Interviewer: Which surface of the target does the binder cover?

Designer: Mainly an acidic, helical face of a histidine kinase from Pseudomonadota, with a few basic and hydrophobic side chains around it.

Interviewer: The target sequence is MSTRMTFLRIVLSLLLGASPLSGALFSAPFVGGAAQAQAPKLGNLASFRTIVADSKALLDKNDLPGAKARLKDLETAWDEAEAGLKPRAAADWHTLDKAIDRALTAVRATSPDLGACRSAVDDVVITIDRVAGKP

The 94-residue starting minibinder is LIEIIKKILLKELEELLEDDVFEEFEEVLKDKFGEEEVEYIFSIEDDEEQKKYVNKNIKGRPEVEREKVKRKSRRFIKLRKRIRIVIRLLALLA

Predicted structure:
């Protein structure tokens, strides 16, 4: 599949003011392989790691409402950083983004399971250390 | 000079269009809405109108569902705004 052909179709859609066409073809088979090339590490993620560590400490005290509020801070900070981080290492960005999403999902569940929340938050910390290249 | 700037903008546009934010937003919407409703939501060109429509149609759903849809909606809107800016810049250089 030609990247230029996918590019032209989407550009024409946006220029005409039409919504992006839905359907499985949006994730065209060839373009869907973008994650196979590993980009450089995301860099310094210390600020996100601090927020996650705060959330873990709150979960260790059985303070689920506090952890949930702190993970909202993580969500905000992470989403604001997307434009600067994602182009640097898209595959690693997506890996961490999915871990963050799992933690947010766990704490926002109707009947949150504290063990599941702690596990999901631990996975975020492990993932940060893996993709940041932190010393 | 202009050709170098065009190449940089085209590379940025290509990266933005390969971003899976569209697919992620579509998947979240299809989990909650029918295919026709999803197509309608994407057809809304005004960012604030689209945001209001989506927020109205997820009222009453559990918090986890609402927040997930809102998160993906914000990302889609940010991506669409960036793509529009790049396209406008390319049009100015044409």
């Amino acid at each position: 599949m030609s990247t230029r052909m996918t590019f032209l179709r989407i550009v024409l859609s946006l220029l005409l003011g039409a919504s992006p066409l839905s359907g499985a073809l949006f994730s065209a088979p060839f373009v869907g392989g973008a994650a196979q090339a590993q980009a450089p590490k995301l860099g310094n993620l210390a600020s996100f790691r601090t927020i996650v560590a705060d959330s873990k400490a709150l979960l260790d005290k059985n303070d689920l409402p506090g952890a949930k509020a702190r993970l909202k801070d993580l969500e905000t900070a992470w989403d604001e950083a997307e434009a600067g981080l994602k182009p640097r290492a898209a595959a690693d960005w997506h890996t961490l983004d999915k871990a963050i999403d799992r933690a947010l999902t766990a704490v926002r569940a109707t009947s949150p399971d504290l063990g599941a929340c702690r596990s999901a938050v631990d996975d975020v910390v492990i993932t940060i250390d893996r993709v940041a290249g932190k010393p | 000079l202009i050709e170098i700037i065009k190449k940089i903008l085209l590379k940025e546009l290509e990266e933005l269009l390969e971003d899976d934010v569209f697919e992620e937003f579509e998947e979240v919407l299809k989990d909650k809405f029918g295919e026709e409703e999803v197509e309608y939501i994407f057809s809304i060109e005004d960012d604030e109108e689209q945001k209001k429509y989506v927020n109205k149609n997820i009222k009453g759903r559990p918090e986890v569902e609402r927040e997930k849809v809102k998160r993906k909606s914000r990302r889609f809107i940010k991506l669409r705004k960036r793509i529009r800016i790049v396209i406008r810049l390319l049009a100015l250089l044409a």

How do they meet?

Designer: The binder's fifth helix lays Arg71, Arg74 and Arg75 against an acidic patch formed by the target's Glu75, Asp79, Asp97 and Asp101. Binder Val64 rests on target Thr105 and Arg108, while binder Asp19 and Asp20 pair with target Lys86. All structures and outcomes here are computed, and none is confirmed by experiment.

Interviewer: Round one brings p.Phe42Met, p.Lys68Gln, p.Arg71Glu and p.Ile87Tyr to the binder. What happens?

Designer: They are predicted to destabilize the complex severely, leaving no reliable binding position. Binder Arg71 starts with salt bridges to all four acids of the patch. A glutamate there would probably be repelled, though the other substitutions may contribute.

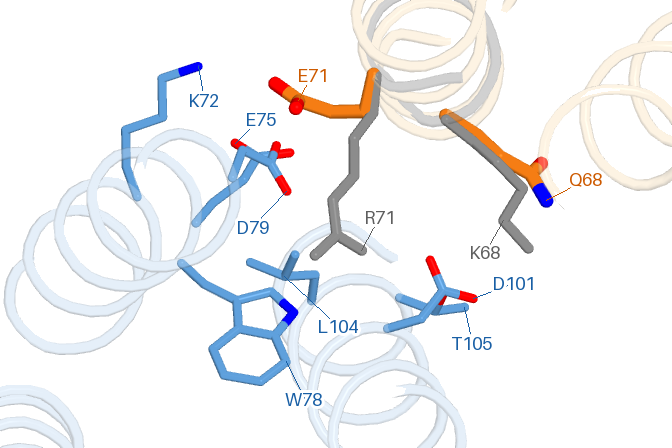
Binder p.Arg71Glu and p.Lys68Gln on the earlier pose near target Glu75, Asp79 and Asp101, with old side chains gray, new ones orange and target residues blue. In every panel, a dashed line is a polar contact in that particular model; some don't hold up in repeat predictions, and the text doesn't count them.

Interviewer: And p.Leu13Gln, p.Glu26Thr, p.Glu63Asp and p.Arg71Glu?

Designer: A far weaker binder is expected, again with uncertain placement. Besides the charge reversal at 71, this shortens binder Glu63, which reaches target Lys68 and Arg108. Binder residues 13 and 26 have no lasting contacts to lose.

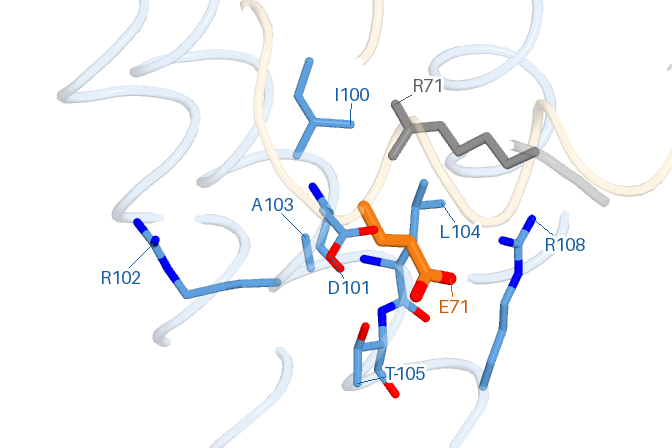
Binder p.Arg71Glu on the earlier pose near target Asp101 and Leu104.

Interviewer: What about p.Leu13Val, p.Phe42Ile, p.Arg71Val and p.Ile83Tyr?

Designer: That set is predicted to destabilize the complex greatly. Valine avoids repulsion but cannot form the salt bridges of binder Arg71. Binder contacts with target Ser19, Pro20 and Leu14, through positions 42 and 83, are also at stake, and no dependable pose emerges to separate the causes.

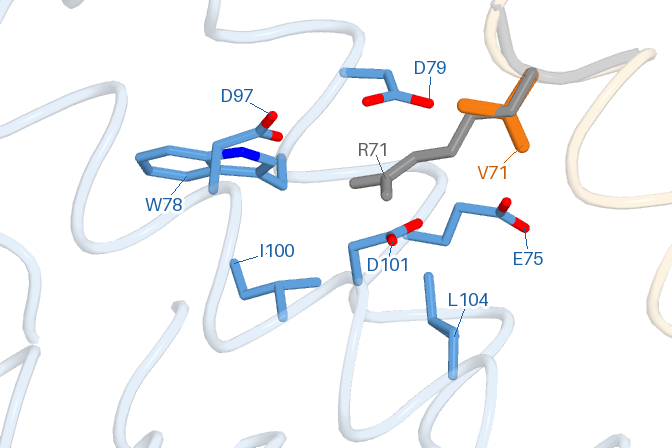
Binder p.Arg71Val on the earlier pose near target Glu75, Asp79 and Asp97.

Interviewer: Next come p.Leu10Phe, p.Arg75Leu and p.Arg82Phe.

Designer: This variant is expected to be a much weaker binder, with no trustworthy pose. Binder Arg75 bridges target Asp79 and Asp97 while lying against Trp93. Leucine could offer the hydrophobic contact, but the missing charge is a likely problem.

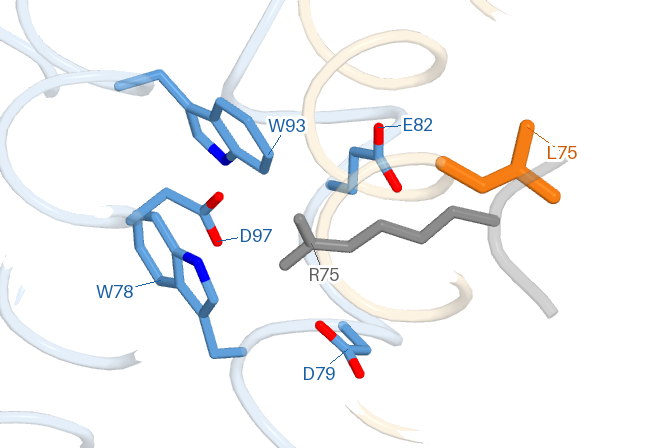
Binder p.Arg75Leu on the earlier pose near target Asp79, Trp93 and Asp97.

Interviewer: How do p.Glu14Ile, p.Glu23Tyr and p.Ser43Gln fare?

Designer: Predicted stability is essentially unchanged, so the starting sequence remains the working design. Binder positions 14 and 23 make no consistent contact before or after, and 43 loses only a graze with target Ser19, although the binder shifts.

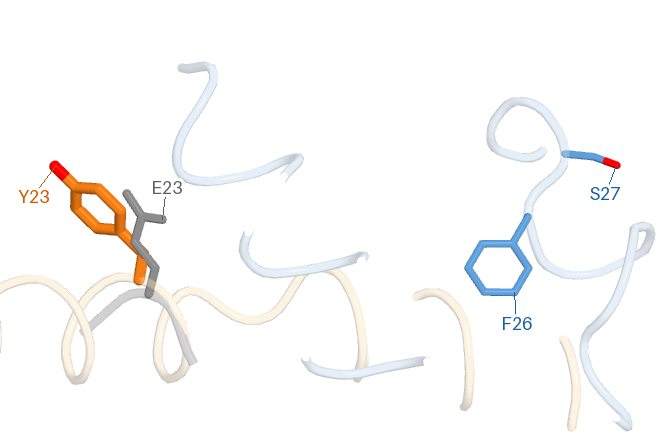
Binder p.Glu23Tyr near target Phe26 and Ser27.

Interviewer: And p.Val21Ser, p.Val64Ala and p.Arg88Ala?

Designer: Together they are predicted to stabilize the complex, and all three enter the working design. Binder Ala64 still rests on target Thr105 and Arg108, Ser21 only brushes the target, and Ala88 stays clear. The binder settles differently, its Lys68 gaining a salt bridge to target Asp101 and its Lys72 one to Asp97. The smaller alanine may permit that adjustment, but its effect is not isolated.

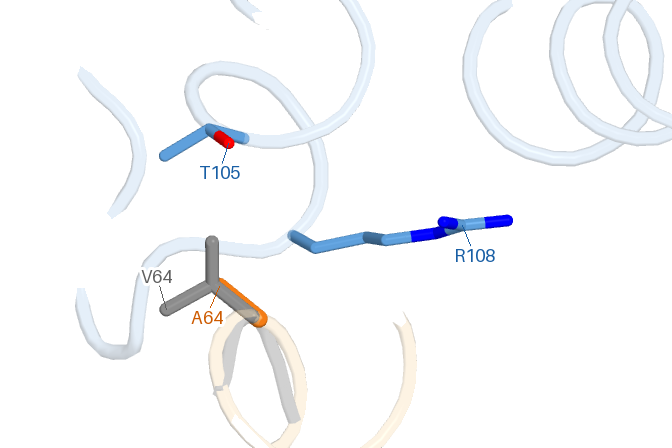
Binder p.Val64Ala near target Thr105 and Arg108, with the old binder overlaid on the new pose.

Interviewer: From there, what do p.Leu10Ile, p.Arg71Met and p.Leu90Ala do?

Designer: They are predicted to destabilize the complex sharply, and the placement becomes unreliable. Methionine is long and flexible like binder Arg71 but cannot pair with target Asp79, Asp97 or Asp101, suggesting that length alone is insufficient. Binder Leu10's contact with target Leu25 may suffer too.

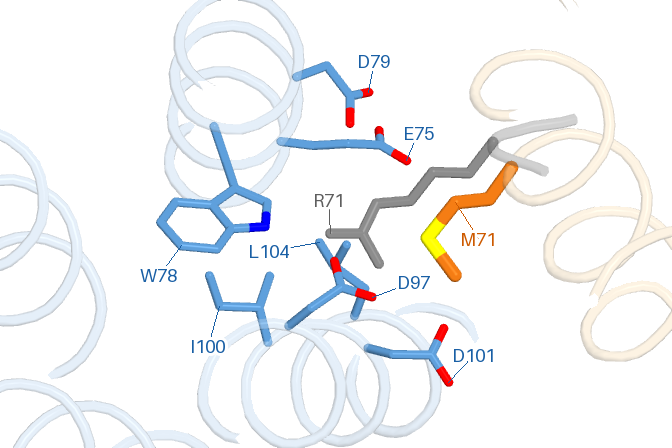
Binder p.Arg71Met near target Asp79, Asp97 and Asp101.

Interviewer: Now take p.Glu23Tyr, p.Phe42Tyr and p.Ala64Gly.

Designer: The result is expected to be a far weaker binder. The new tyrosines reach target Phe7 and Ile10, and binder Gly64 trades packing on target Thr105 and Arg108 for a backbone hydrogen bond to Arg108. As the binder moves, its Asp20 loses target Lys86 and its Glu63 loses Arg108. The new contacts apparently fail to compensate, and glycine may also loosen the helix.

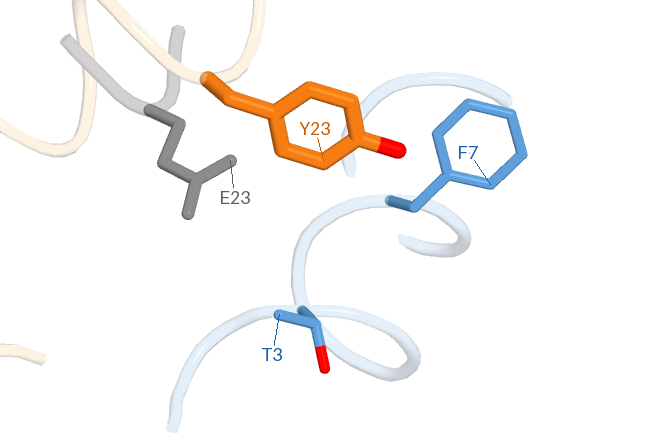
Binder p.Glu23Tyr near target Thr3 and Phe7.

Interviewer: What follows from p.Glu18Lys, p.Lys68Ala, p.Arg75Glu and p.Ala91Pro?

Designer: They are predicted to destabilize the complex heavily, with no clear docking. Binder Arg75 in the working design bridges target Asp79, Glu82 and Asp97, so glutamate plausibly turns attraction into repulsion. Binder Ala68 also cannot bridge target Asp101, and proline may disturb the helix.

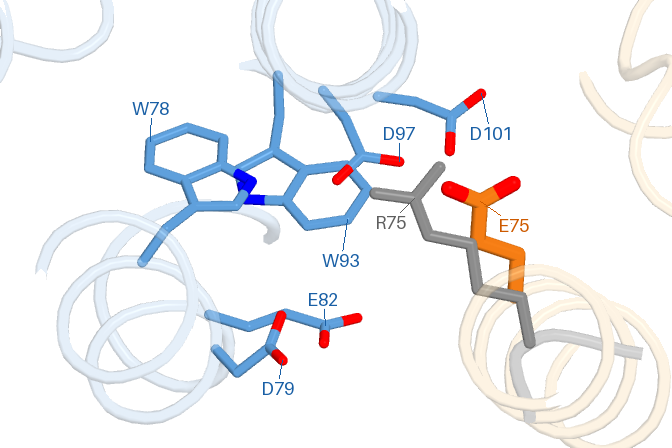
Binder p.Arg75Glu near target Asp79, Glu82 and Asp97.

Interviewer: And p.Glu14Gly, p.Glu23Asp, p.Glu39Leu and p.Arg71Asn?

Designer: A much weaker binder is expected, without a convincing pose. Of these binder positions, only 71 is in regular contact with the target. Asparagine is polar, but probably too short and too lacking in charge to gather several carboxylates.

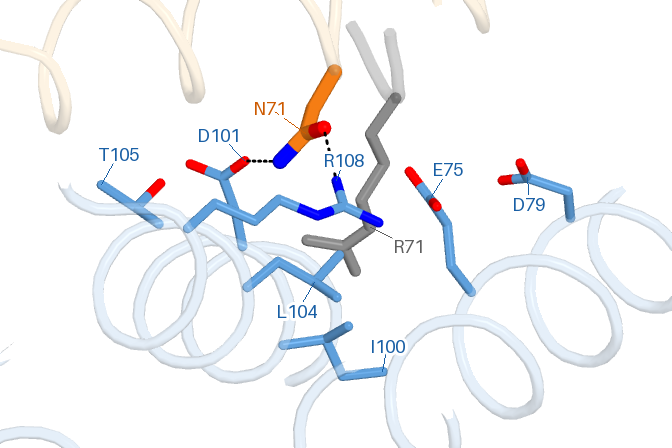
Binder p.Arg71Asn near target Glu75, Asp79 and Asp101.

Interviewer: Consider p.Leu13Phe, p.Phe42Leu, p.Lys72Asp and p.Arg75Leu.

Designer: These are predicted to destabilize the complex greatly. Binder Asp72 loses the bridge to target Asp97, and binder Leu75 merely lies against target Asp79, with arginine's salt bridges gone. In the shifted pose, binder Ala64 leaves target Thr105. Binder Phe13 finds target Leu12, seemingly a poor exchange for the charge pairs.

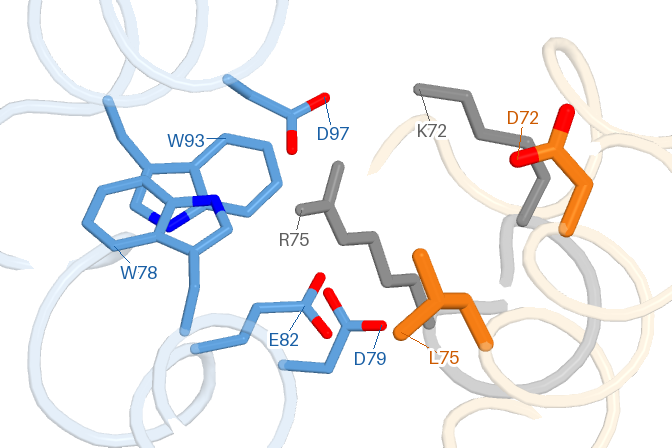
Binder p.Arg75Leu and p.Lys72Asp near target Asp79, Trp93 and Asp97.

Interviewer: What about p.Phe22Trp, p.Glu23Asp, p.Glu24Pro and p.Ala64Leu?

Designer: This variant is expected to be a far weaker binder and cannot be placed reliably. Binder Leu64 may crowd target Thr105 and Arg108, or Pro24 may distort the binder's second helix. The contacts cannot decide between these possibilities.

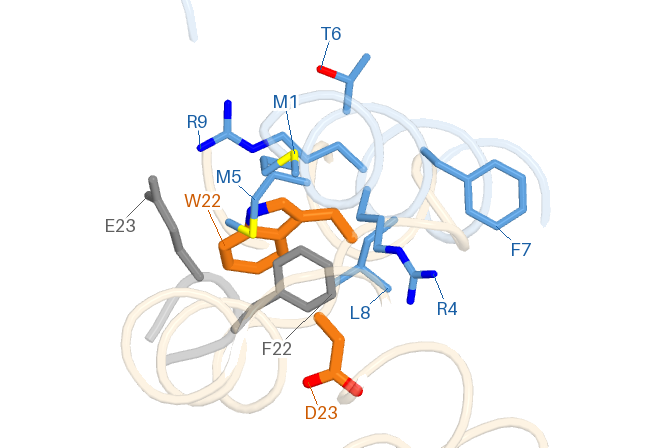
Binder p.Phe22Trp and p.Glu23Asp on the earlier pose near target Arg4 and Phe7.

Interviewer: Then p.Leu10Met, p.Leu13Ile, p.Ala64Val and p.Arg71Ile?

Designer: They are predicted to destabilize the complex severely, and the pose is unresolved. The starting binder docks with Val64, so the likelier cause is a branched, hydrophobic residue replacing binder Arg71 among the target's acids.

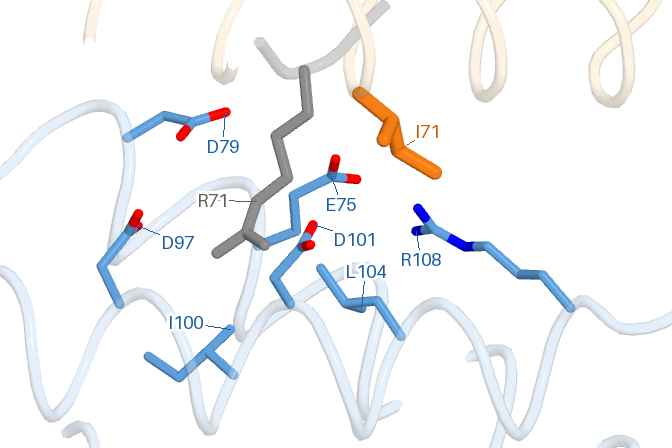
Binder p.Arg71Ile near target Asp79, Asp97 and Asp101.

Interviewer: How about p.Glu14Lys, p.Glu18Lys, p.Phe42Val and p.Lys68Phe?

Designer: This one is expected to be a stronger binder, and all four join the working design. Binder Phe68 gives up a salt bridge but still lies against target Asp101, which binder Lys72 now bridges as the pose adjusts. Binder Asp19 gains packing against target Lys86, and Val42 grazes target Met1. The new lysines make no lasting contact, though their charge may suit an acidic face. No single substitution can be credited.

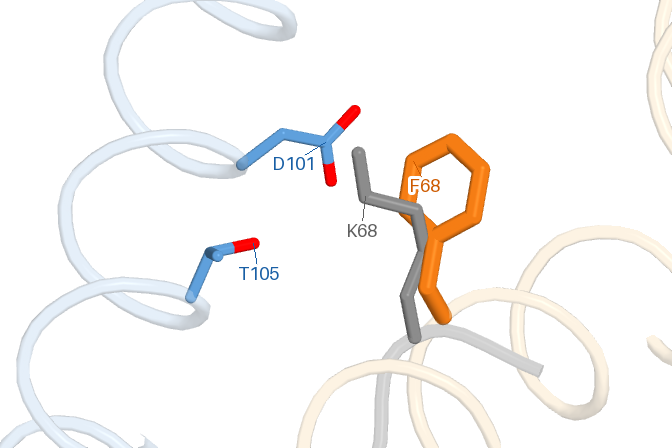
Binder p.Lys68Phe near target Asp101 and Thr105.

Interviewer: What do p.Ser21Arg, p.Glu63Asp and p.Leu89Lys do to that design?

Designer: They are predicted to destabilize the complex substantially. Binder Arg21 gains a salt bridge to target Glu82 but sits near the like-charged Lys86, and binder Lys78 loses its own bridge to Glu82. Binder Asp63 keeps target Lys68 but loses Arg108, perhaps through its shorter reach. One new charge pair need not improve the whole interface.

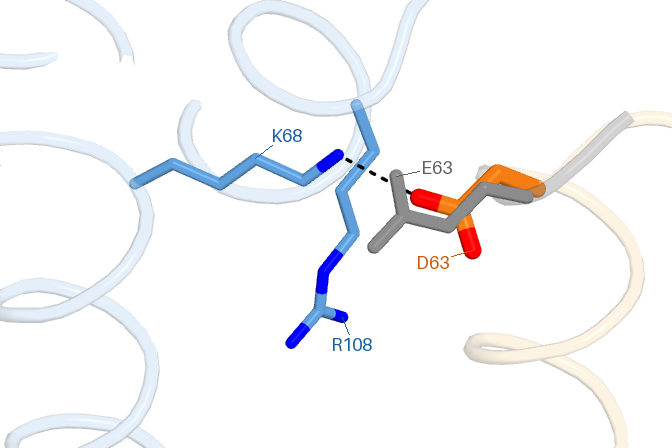
Binder p.Glu63Asp near target Lys68 and Arg108.

Interviewer: And p.Asp19Glu, p.Glu24Tyr, p.Glu63Asp and p.Leu89Asn?

Designer: A much weaker binder is expected. Binder Glu19 loses target Lys86 while staying close to the repelling Glu82. Binder Asp63 again misses target Arg108, and binder Arg74 loses target Asp79. Tyrosine at 24 removes a like-charge approach to target Asp97, apparently without making up the difference.

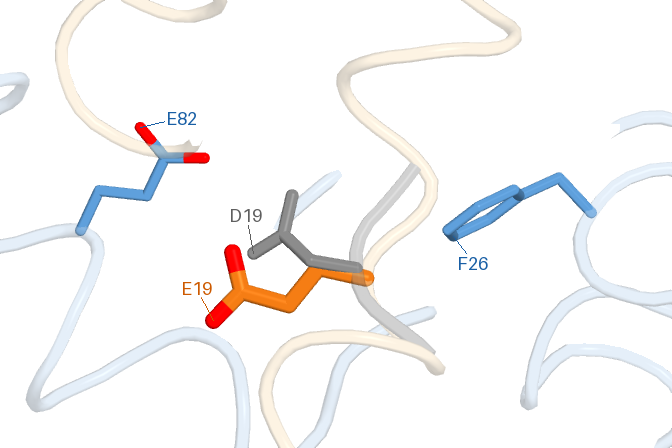
Binder p.Asp19Glu near target Phe26 and Glu82, with the old binder overlaid on the new pose.

Interviewer: Next are p.Glu23Arg, p.Arg71Gln, p.Lys72Asp and p.Arg75Met.

Designer: The set is predicted to destabilize the complex drastically, leaving no credible pose. Binder residues 71, 72 and 75 together bridge target Glu75, Asp79, Glu82, Asp97 and Asp101. Neutralizing two and reversing the third probably dismantles that network.

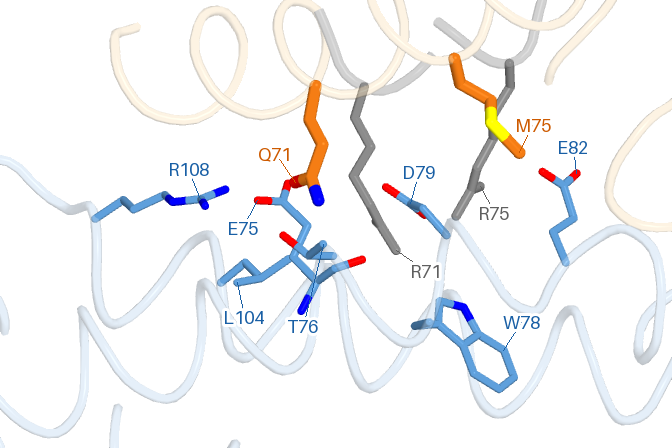
Binder p.Arg75Met and p.Arg71Gln on the earlier pose near target Glu75, Asp79 and Glu82.

Interviewer: What about p.Glu26Tyr, p.Ser43Glu and p.Ala64Val?

Designer: The variant is expected to be a far weaker binder, with uncertain docking. Binder Glu26 only skims target Met1, and Ser43 makes no regular contact. Valine at 64 might crowd target Thr105 and Arg108 in this pose, but the starting binder accommodates it, so the contacts leave the size of the loss unexplained.

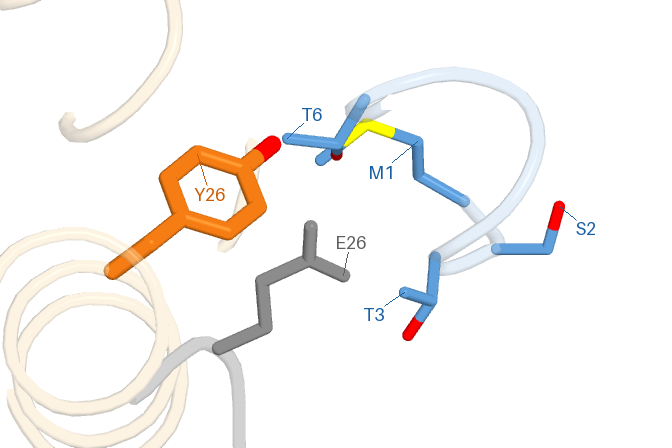
Binder p.Glu26Tyr on the earlier pose near target Met1 and Thr3.

Interviewer: Which design comes out best overall?

Designer: The one combining p.Glu14Lys, p.Glu18Lys, p.Val21Ser, p.Phe42Val, p.Val64Ala, p.Lys68Phe and p.Arg88Ala. It is expected to be a far stronger binder than the starting design, and its interface is confidently predicted.

Its sequence is LIEIIKKILLKELKELLKDDSFEEFEEVLKDKFGEEEVEYIVSIEDDEEQKKYVNKNIKGRPEAEREFVKRKSRRFIKLRKRIRIVIALLALLA

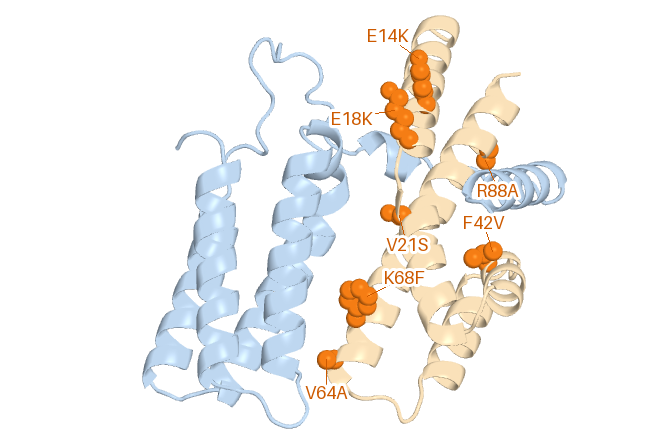
The whole final complex, with the target pale blue, the binder pale orange and side chains that differ from the start as orange spheres.

Interviewer: So what does this target want from a binder?

Designer: The predictions favor long, positive side chains along one helix. Binder Arg71 and Arg75 sit at the center, supported by Lys72, Arg74 and Lys78, facing target Glu75, Asp79, Glu82, Asp97 and Asp101. Every variant replacing either central arginine fares much worse, although each carries other substitutions.

At the edges, they favor acids of suitable length: binder Asp19 and Asp20 for target Lys86, and binder Glu63 for target Lys68 and Arg108. Alanine suits binder position 64 against target Thr105 and Arg108, and 68 accepts phenylalanine while binder Arg71 and Lys72 pair with target Asp101.

They argue against neutral or acidic replacements at binder 71 and 75, an acid at 72, and peripheral contacts gained at the expense of existing salt bridges. More tentatively, they disfavor shortening 63, glycine or bulk at 64, and prolines within the helices.